Designing a minibinder against a Zixibacteria arsenate reductase

Our target was an arsenate reductase from an unclassified member of the candidate division Zixibacteria. The site consisted mostly of loops, with a few helical residues, and offered hydrophobic side chains, exposed backbone and an arginine.

The target sequence: MINILFVCSGNSVRSQMAEGLGRAMSDGNCEIKSAGTMPIGVHPDTVACMKEIGIDISAQTSDLLSRSMLDWADYVITLCNSALIAFPVLSPRTRHIHWDIPNPDRDYDTVEERRDGFANVRNMIKEKIQNLFEEII

The starting binder, 76 residues long: SIEWMRELVFDLNIASYEVIKKAGSDKKPKVLKELQKLRRLFYRALNNDDDELSSEIEKEFIEVAKELIDLILQPV

Structure prediction before any mutation:
């Protein structure tokens, strides 16, 4: 069992997508959690975006990053630059990986463009997780 | 080594979040402001190789950390 922690600032969009995707793709090989450095709640558009590909994240929560989560993790994966500066020195046993993933939660001209922006980021994260699991599983 | 700054940013982030989530806290805007200053100073320290500038950043970091700690510990 491989323990994976996805971290971003708000634990609202990118790390929630990563938790949902990672859990769906692990096939029982990984335990997946996510956290934020300053949680703001799971974004409704994240829930909708994941539902579009058949992944139900409605039970996922937005949680503050803690030392116990970091001690639990075999892999810590940061998804934004602000997360890089807000966690302590990791145990030598813990591997840190950084993915610089754009934040889709920004201004768009249309609802369709917003939906596509979220879907593009979800698909980027899916590819990153796919490559990760091919390496570690 | 800047690892002490990293540890302090992490601990003060947790303490700040606990203050911010309390209902009716009038400290929230001030705590957020000082916490963000602290994180920006640490980021500058991470990306700087100039020893004189690093010393100035460290001094300012300590001053902001003291202010943030005082805000967190204020009774009200």
């Amino acid at each position: 069992m491989i323990n994976i922690l996805f971290v971003c600032s708000g634990n609202s969009v990118r790390s929630q997508m990563a938790e949902g995707l990672g859990r769906a793709m692990s096939d029982g090989n990984c335990e997946i959690k996510s956290a934020g450095t300053m949680p703001i709640g799971v974004h409704p558009d994240t829930v909708a975006c994941m539902k579009e590909i058949g992944i139900d994240i409605s039970a996922q929560t937005s949680d503050l990053l803690s030392r116990s989560m970091l001690d639990w993790a075999d892999y810590v994966i940061t998804l934004c630059n602000s997360a890089l500066i807000a966690f302590p020195v990791l145990s030598p046993r813990t591997r840190h990986i950084h993915w610089d993933i754009p934040n889709p939660d920004r201004d768009y001209d249309t609802v369709e463009e917003r939906r596509d922006g979220f879907a593009n980021v979800r698909n980027m994260i899916k590819e990153k997780i796919q490559n990760l699991f091919e390496e570690i599983i | 080594s800047i690892e002490w700054m990293r540890e302090l940013v992490f601990d003060l982030n947790i303490a700040s979040y606990e203050v911010i989530k309390k209902a009716g806290s009038d400290k929230k805007p001030k705590v957020l402001k000082e916490l963000q200053k602290l994180r920006r100073l640490f980021y500058r320290a991470l990306n700087n190789d100039d020893d004189e500038l690093s010393s100035e950043i460290e001094k300012e970091f300590i001053e902001v950390a003291k202010e943030l700690i005082d805000l967190i510990l204020q009774p009200v």

All the structures and effects we will discuss came from computation, and none from experiment.

Let us begin with how the binder sat. Along its first helix, Glu3, Arg6 and Glu7 met the target loop from Phe87 to Val89, while Glu7 and Asp11 formed salt bridges with target Arg67. Binder Phe10 lay in the middle, and Asn13, Ile14 and Tyr17 covered the area around target Thr37, Met38, Pro39 and Leu64. From the second helix, Arg39 reached target Ser82, and Phe42 and Tyr43 rested against target Ile85. Each round applied one or more substitutions to the running best.

Round 1. The combination p.Glu3Asn + p.Glu7Asn + p.Leu71Ile ranked about level with the starting design, which we kept. Binder position 3 still touched target Val89. Asn7 preserved the hydrogen bond to the Val89 backbone, but gave up the salt bridge to target Arg67 and the packing against Pro88. Position 71, in the binder's third helix, had no consistent contact either way. A tie like this could mean three harmless changes, or effects that cancelled.

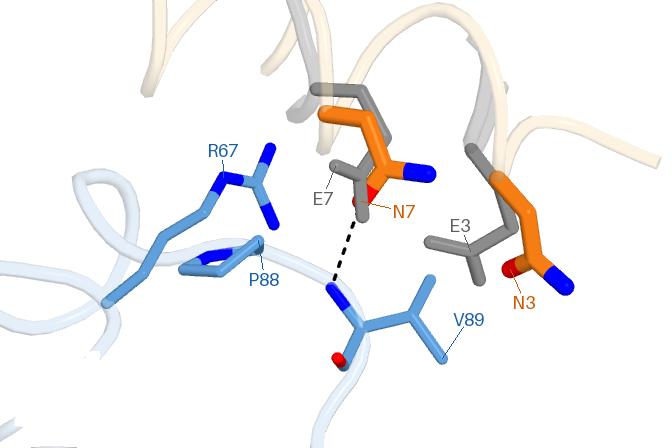
Substitutions p.Glu7Asn and p.Glu3Asn, with old side chains in gray, new ones in orange, and target Arg67, Pro88 and Val89 in blue. Here and below, any dashes link polar atoms that lie close in one sampled model; the text follows the consensus of the predictions, so the two can differ.

Round 2. With p.Arg6Leu + p.Phe10Gln + p.Tyr17Met, the design was a far poorer predicted binder and was set aside. Binder Arg6 had lain along target Phe87 to Val89, Phe10 against Leu65, Ser66, Arg67, Leu70, Phe87 and Pro88, and Tyr17 over Met38, Pro39 and Leu64. The variant could not be placed reliably on the target. Losing two aromatic rings and a long side chain probably removed much of the packing, but we could not apportion the blame.

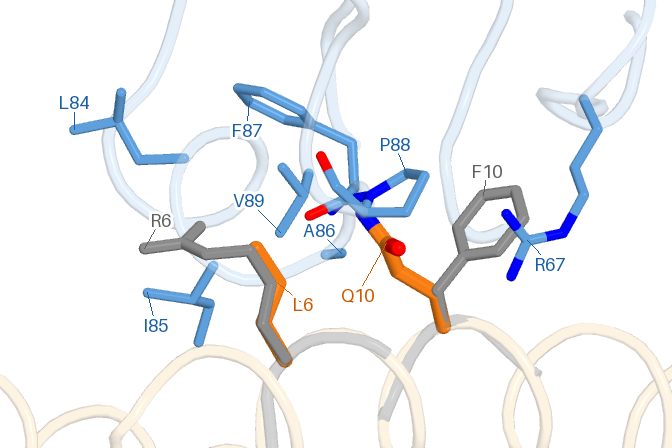
Substitutions p.Phe10Gln and p.Arg6Leu, with the variant laid onto the earlier pose, beside target Arg67 and Leu84 through Val89.

Round 3. On its own, p.Glu3Asn ranked higher and became the running best. Both side chains, near the start of the first helix, packed against target Val89, so the contacts did not explain the gain. Perhaps a shorter, neutral amide sat more comfortably beside valine than a carboxylate did. The result also suggested that the other two substitutions in round 1 had together offset a benefit.

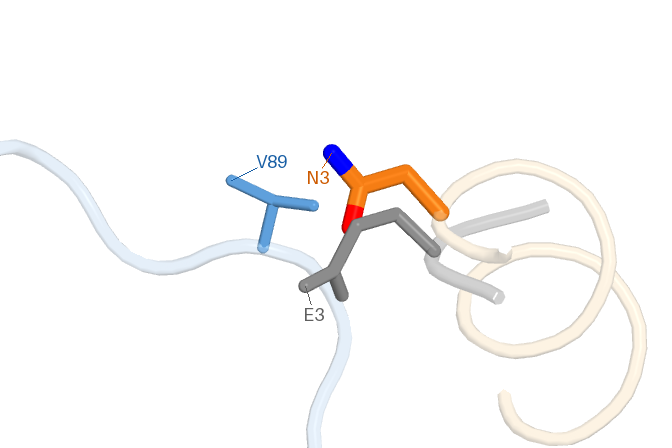
Substitution p.Glu3Asn beside target Val89.

Round 4. The predicted effect of p.Ile14Met was neutral, and isoleucine stayed. Methionine leaned on target Leu64 just as isoleucine had. This contact apparently accepted either a branched or a flexible hydrophobic side chain.

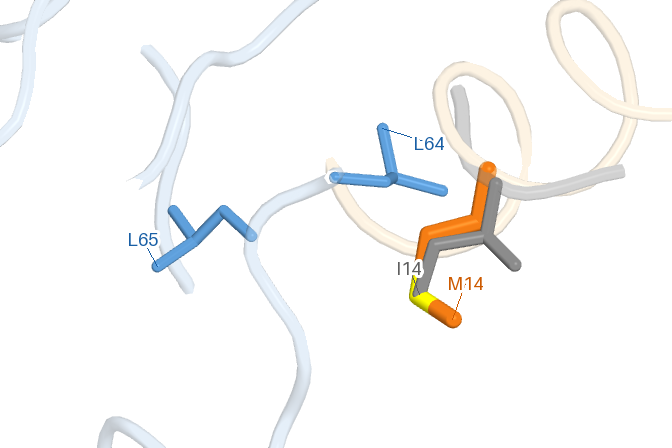
Substitution p.Ile14Met near target Leu64 and Leu65.

Round 5. The substitution p.Asn3Phe was predicted to weaken binding greatly, so we retained Asn3. Asparagine had rested against target Val89, whereas the phenylalanine variant had no dependable bound arrangement. You might expect an aromatic ring to suit a valine neighbour, but it may have been too bulky for this end of the interface.

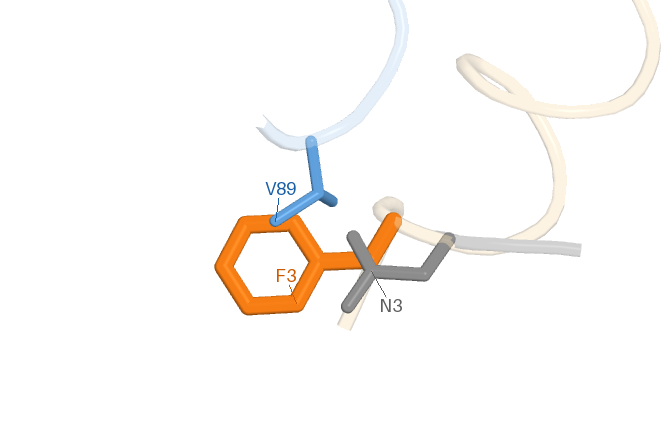
Substitution p.Asn3Phe next to target Val89.

Round 6. The p.Asn13Leu variant underperformed badly in silico and was dropped. Binder Asn13, on the first helix, had formed a hydrogen bond to the backbone of target Thr37. With leucine, the binder's placement became uncertain. Leucine is similar in size but its side chain cannot hydrogen bond, which suggested that the polar contact mattered.

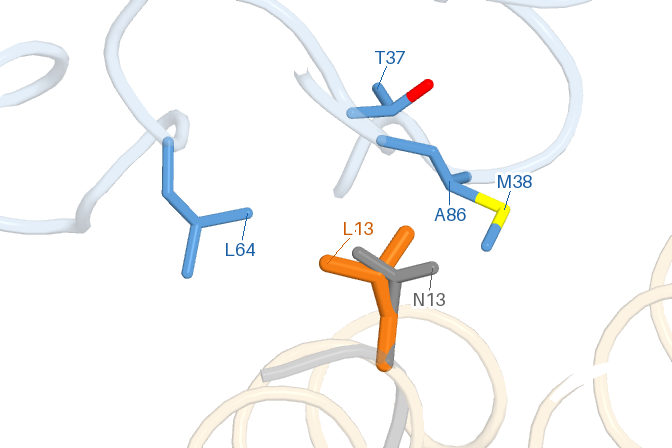
Substitution p.Asn13Leu among target Thr37, Met38, Leu64 and Ala86.

Round 7. At the same position, p.Asn13Gln ranked far lower than the running best, and Asn13 remained. Glutamine still touched target Thr37, but the hydrogen bond to its backbone was gone. It carries the same amide as asparagine, one methylene farther out. The likely lesson was that a backbone partner demands a particular reach as well as suitable chemistry.

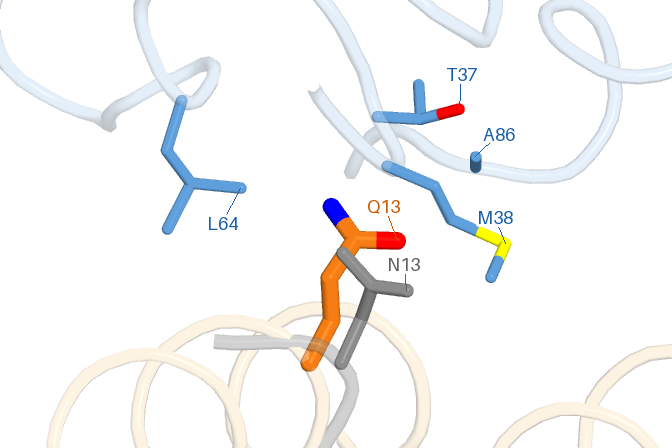
Substitution p.Asn13Gln with target Thr37, Met38, Leu64 and Ala86.

Round 8. For p.Glu7Leu, the predicted effect was strongly negative, and we kept glutamate. Binder Glu7 had paired with target Arg67, packed against Pro88 and hydrogen bonded to the Val89 backbone. No trustworthy complex emerged for the variant. A leucine side chain can supply neither polar interaction, so it plausibly removed a link between the target's helix and the neighbouring loop.

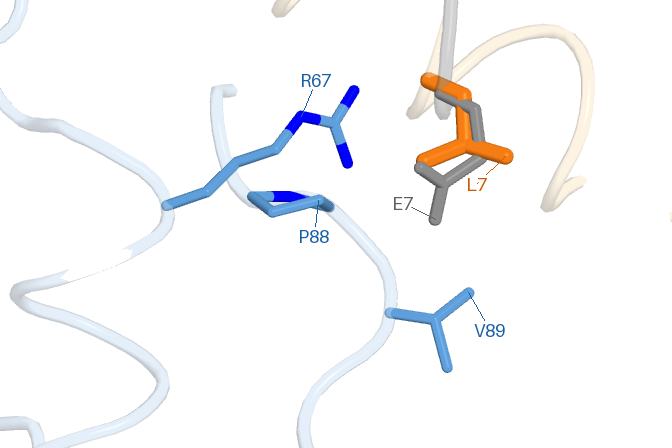
Substitution p.Glu7Leu near target Arg67, Pro88 and Val89.

Round 9. On the second helix, p.Tyr43Asp gave a better predicted binder and was carried forward alongside Asn3. Tyrosine and aspartate both lay against target Ile85, leaving the improvement unexplained by contacts. We could infer that the large ring was dispensable here, but not whether smaller size or negative charge had helped.

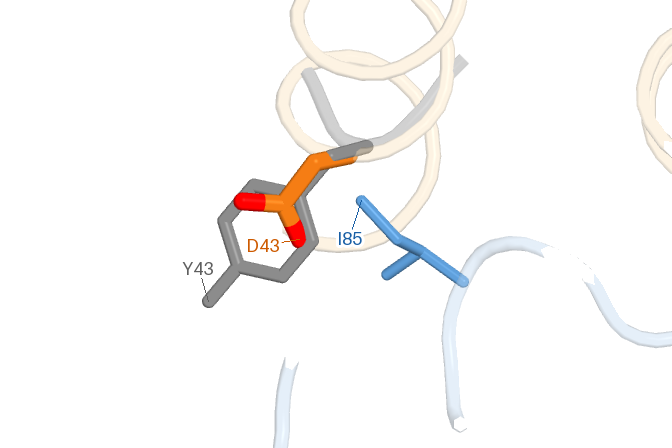
Substitution p.Tyr43Asp beside target Ile85.

Round 10. Taken alone, p.Glu7Asn ranked lower and was not adopted. Binder Asn7 held on to the backbone hydrogen bond with target Val89, but lost the salt bridge to Arg67 and the contact with Pro88. Keeping part of glutamate's role may explain why it cost less than leucine. This also fitted the idea that Asn7 had masked the benefit of Asn3 in round 1.

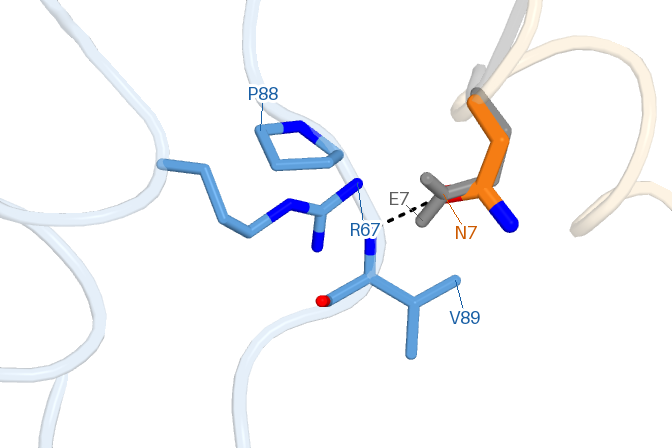
Substitution p.Glu7Asn with target Arg67, Pro88 and Val89.

Round 11. The substitution p.Phe10Leu produced a much poorer predicted binder, so Phe10 stayed. In the running best, this central ring sat against target Leu65, Ser66, Arg67, Leu70 and Pro88. With leucine, the model offered no convincing placement. Hydrophobicity alone seemed insufficient, and the site probably needed the breadth of a flat aromatic ring.

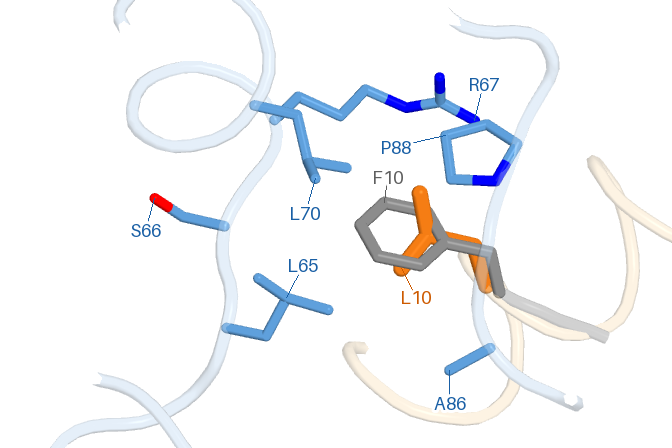
Substitution p.Phe10Leu among target Leu65, Ser66, Arg67, Leu70 and Pro88.

Round 12. Together, p.Glu7Asn + p.Arg39Leu + p.Ala45Leu underperformed in silico, and none was kept. Binder Asn7 again lost target Arg67 and Pro88, although it hydrogen bonded to and packed against Val89. Binder Arg39 by now rested on target Ile85, as did its leucine replacement, while position 45 made no stable contact. Elsewhere, binder Val9 and Asn13 picked up target Ala86, and Arg6 lost its contact with target Pro88. The change at position 7 could have accounted for the decline, so we learned little about either leucine.

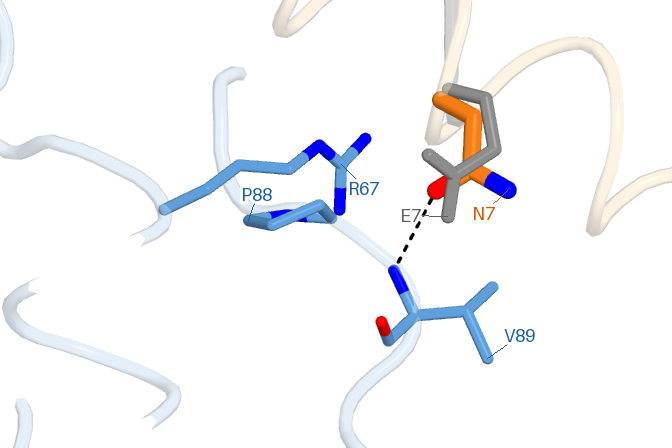
Substitution p.Glu7Asn beside target Arg67, Pro88 and Val89.

Round 13. The substitution p.Phe10Tyr left predicted binding essentially unchanged, and the running best stood. Tyrosine added hydrogen bonds to the backbone of target Leu65 and Arg67. Its ring still packed against both of those and Pro88, and gained Phe87 while losing Ser66 and Leu70. Binder Arg6 also acquired a hydrogen bond to the target's Phe87 backbone. This supported a preference for an aromatic ring, although the new bonds may only have repaid the cost of taking polar groups out of water.

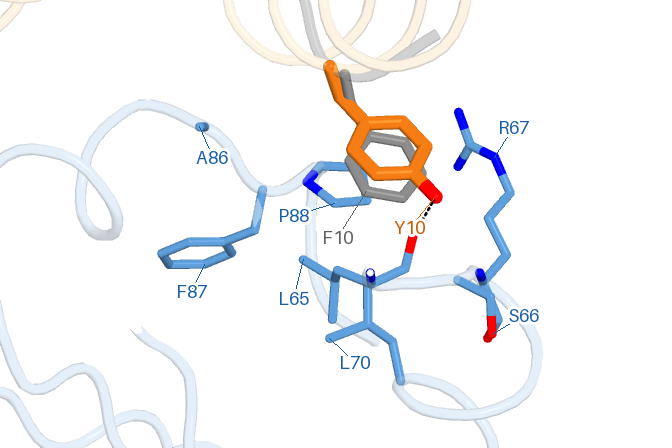
Substitution p.Phe10Tyr with target Leu65, Ser66, Arg67, Leu70, Phe87 and Pro88.

Round 14. The predicted effect of p.Arg39Ile was negative, and arginine remained. Where binder Arg39 had packed against target Ile85, isoleucine only grazed Ala83 and Leu84. New contacts from binder Val9 to target Ala86, and from binder Ile20 to target Met38, did not make up the difference. Isoleucine branches close to the backbone, which may have made it a poor shape for reaching Ile85 from the second helix.

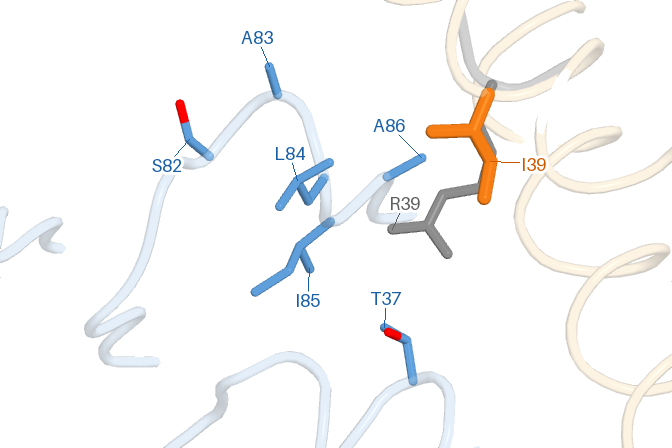
Substitution p.Arg39Ile near target Thr37 and Ser82 through Ala86.

Round 15. The p.Asn13Tyr variant ranked far lower and was discarded. It replaced the amide that had bonded to the backbone of target Thr37 with a large ring, and its position on the target could not be settled. Leucine, glutamine and tyrosine had now all fared badly here, pointing to a need for asparagine's short reach and hydrogen bonding geometry.

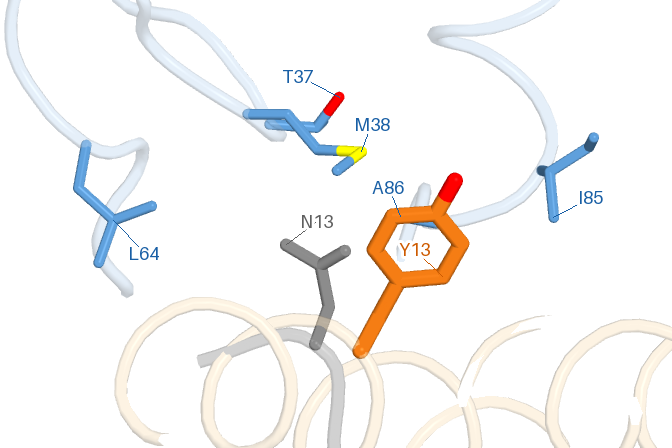
Substitution p.Asn13Tyr among target Thr37, Met38, Leu64, Ile85 and Ala86.

Round 16. The combination p.Ile14Thr + p.Glu18His + p.Arg39Leu outperformed the running best in silico and replaced it. Binder Thr14 only brushed target Leu64, where isoleucine had packed, and His18 stayed as marginal to Leu64 as glutamate had been. Leu39 maintained the contact with target Ile85, a natural hydrophobic pairing. Elsewhere, binder Arg6 gained hydrogen bonds to the backbone of target Leu84 and Phe87, while Glu7 lost target Pro88 and Phe10 lost target Leu70. A small resettling of the interface may have helped, but no substitution was isolated, so the credit belonged to the set.

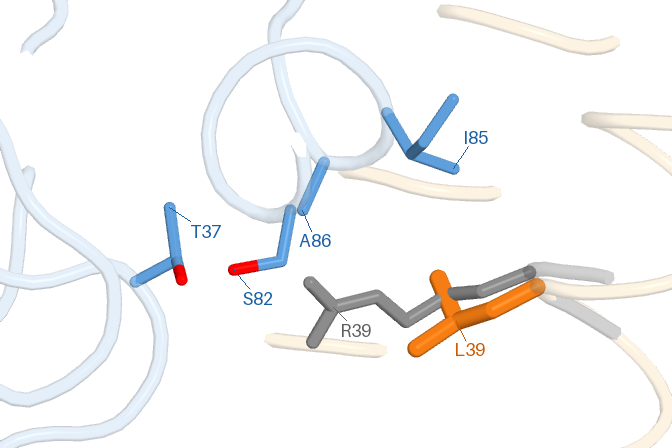
Substitution p.Arg39Leu near target Thr37, Ser82, Ile85 and Ala86.

Round 17. The combination p.Glu7Asp + p.Phe10Glu + p.Phe42Tyr was predicted to weaken binding severely and was rejected. The binder adopted a different pose. Its Asp7 merely skimmed target Asn81 and Ser82, whereas Glu7 had engaged Arg67 and Val89. Glu10 kept none of the ring's central packing, and Tyr42 no longer held target Ile85. Putting a charge in the aromatic site was a plausible cause, although the shorter acid at position 7 and the added hydroxyl at position 42 could also have contributed.

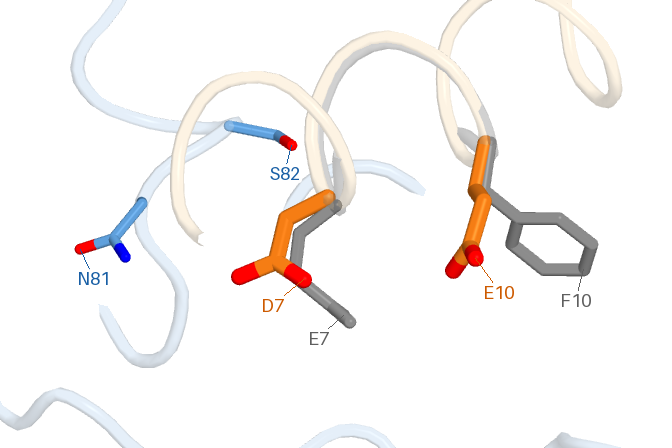
Substitutions p.Glu7Asp and p.Phe10Glu, with the old binder laid onto the new pose, near target Asn81 and Ser82.

The best design overall was therefore the one from round 16, carrying p.Glu3Asn + p.Ile14Thr + p.Glu18His + p.Arg39Leu + p.Tyr43Asp. It ranked far higher than the starting design, and its interface was predicted with confidence.

Its sequence: SINWMRELVFDLNTASYHVIKKAGSDKKPKVLKELQKLLRLFDRALNNDDDELSSEIEKEFIEVAKELIDLILQPV

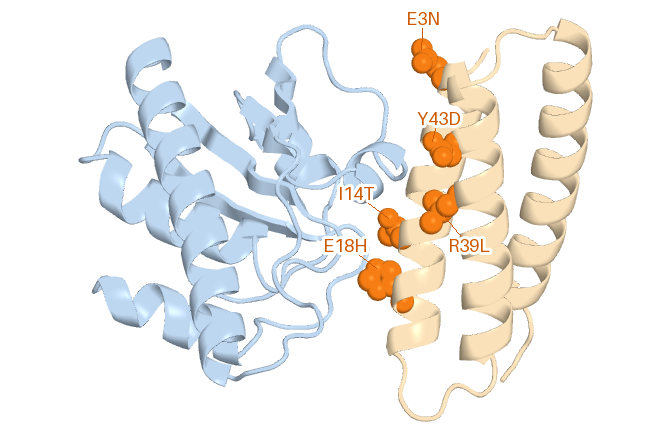
The whole final complex, with the target in pale blue, the binder in pale orange, and side chains that differ from the start as orange spheres.

So what did this target want from a binder? The predictions favored a first helix built around three positions. They favored glutamate at position 7, linking target Arg67 to the Val89 backbone; phenylalanine or tyrosine at position 10, lying against target Leu65, Arg67 and Pro88; and asparagine at position 13, bonding to the backbone of target Thr37. Around these, binder Arg6 engaged target Leu84 and Phe87 to Val89, Asp11 paired with target Arg67, and Tyr17 covered target Met38, Pro39 and Leu64, although none of those three was varied alone.

At the edges, the predictions favored asparagine at binder position 3 and aspartate over tyrosine at position 43. Leu39 and Phe42 joined Asp43 around target Ile85, with Leu39 showing a benefit only in company with Thr14 and His18. They argued against a bulky ring at position 3, isoleucine at 39, losing the charge at 7, removing the ring at 10, and putting a longer or nonpolar side chain at 13.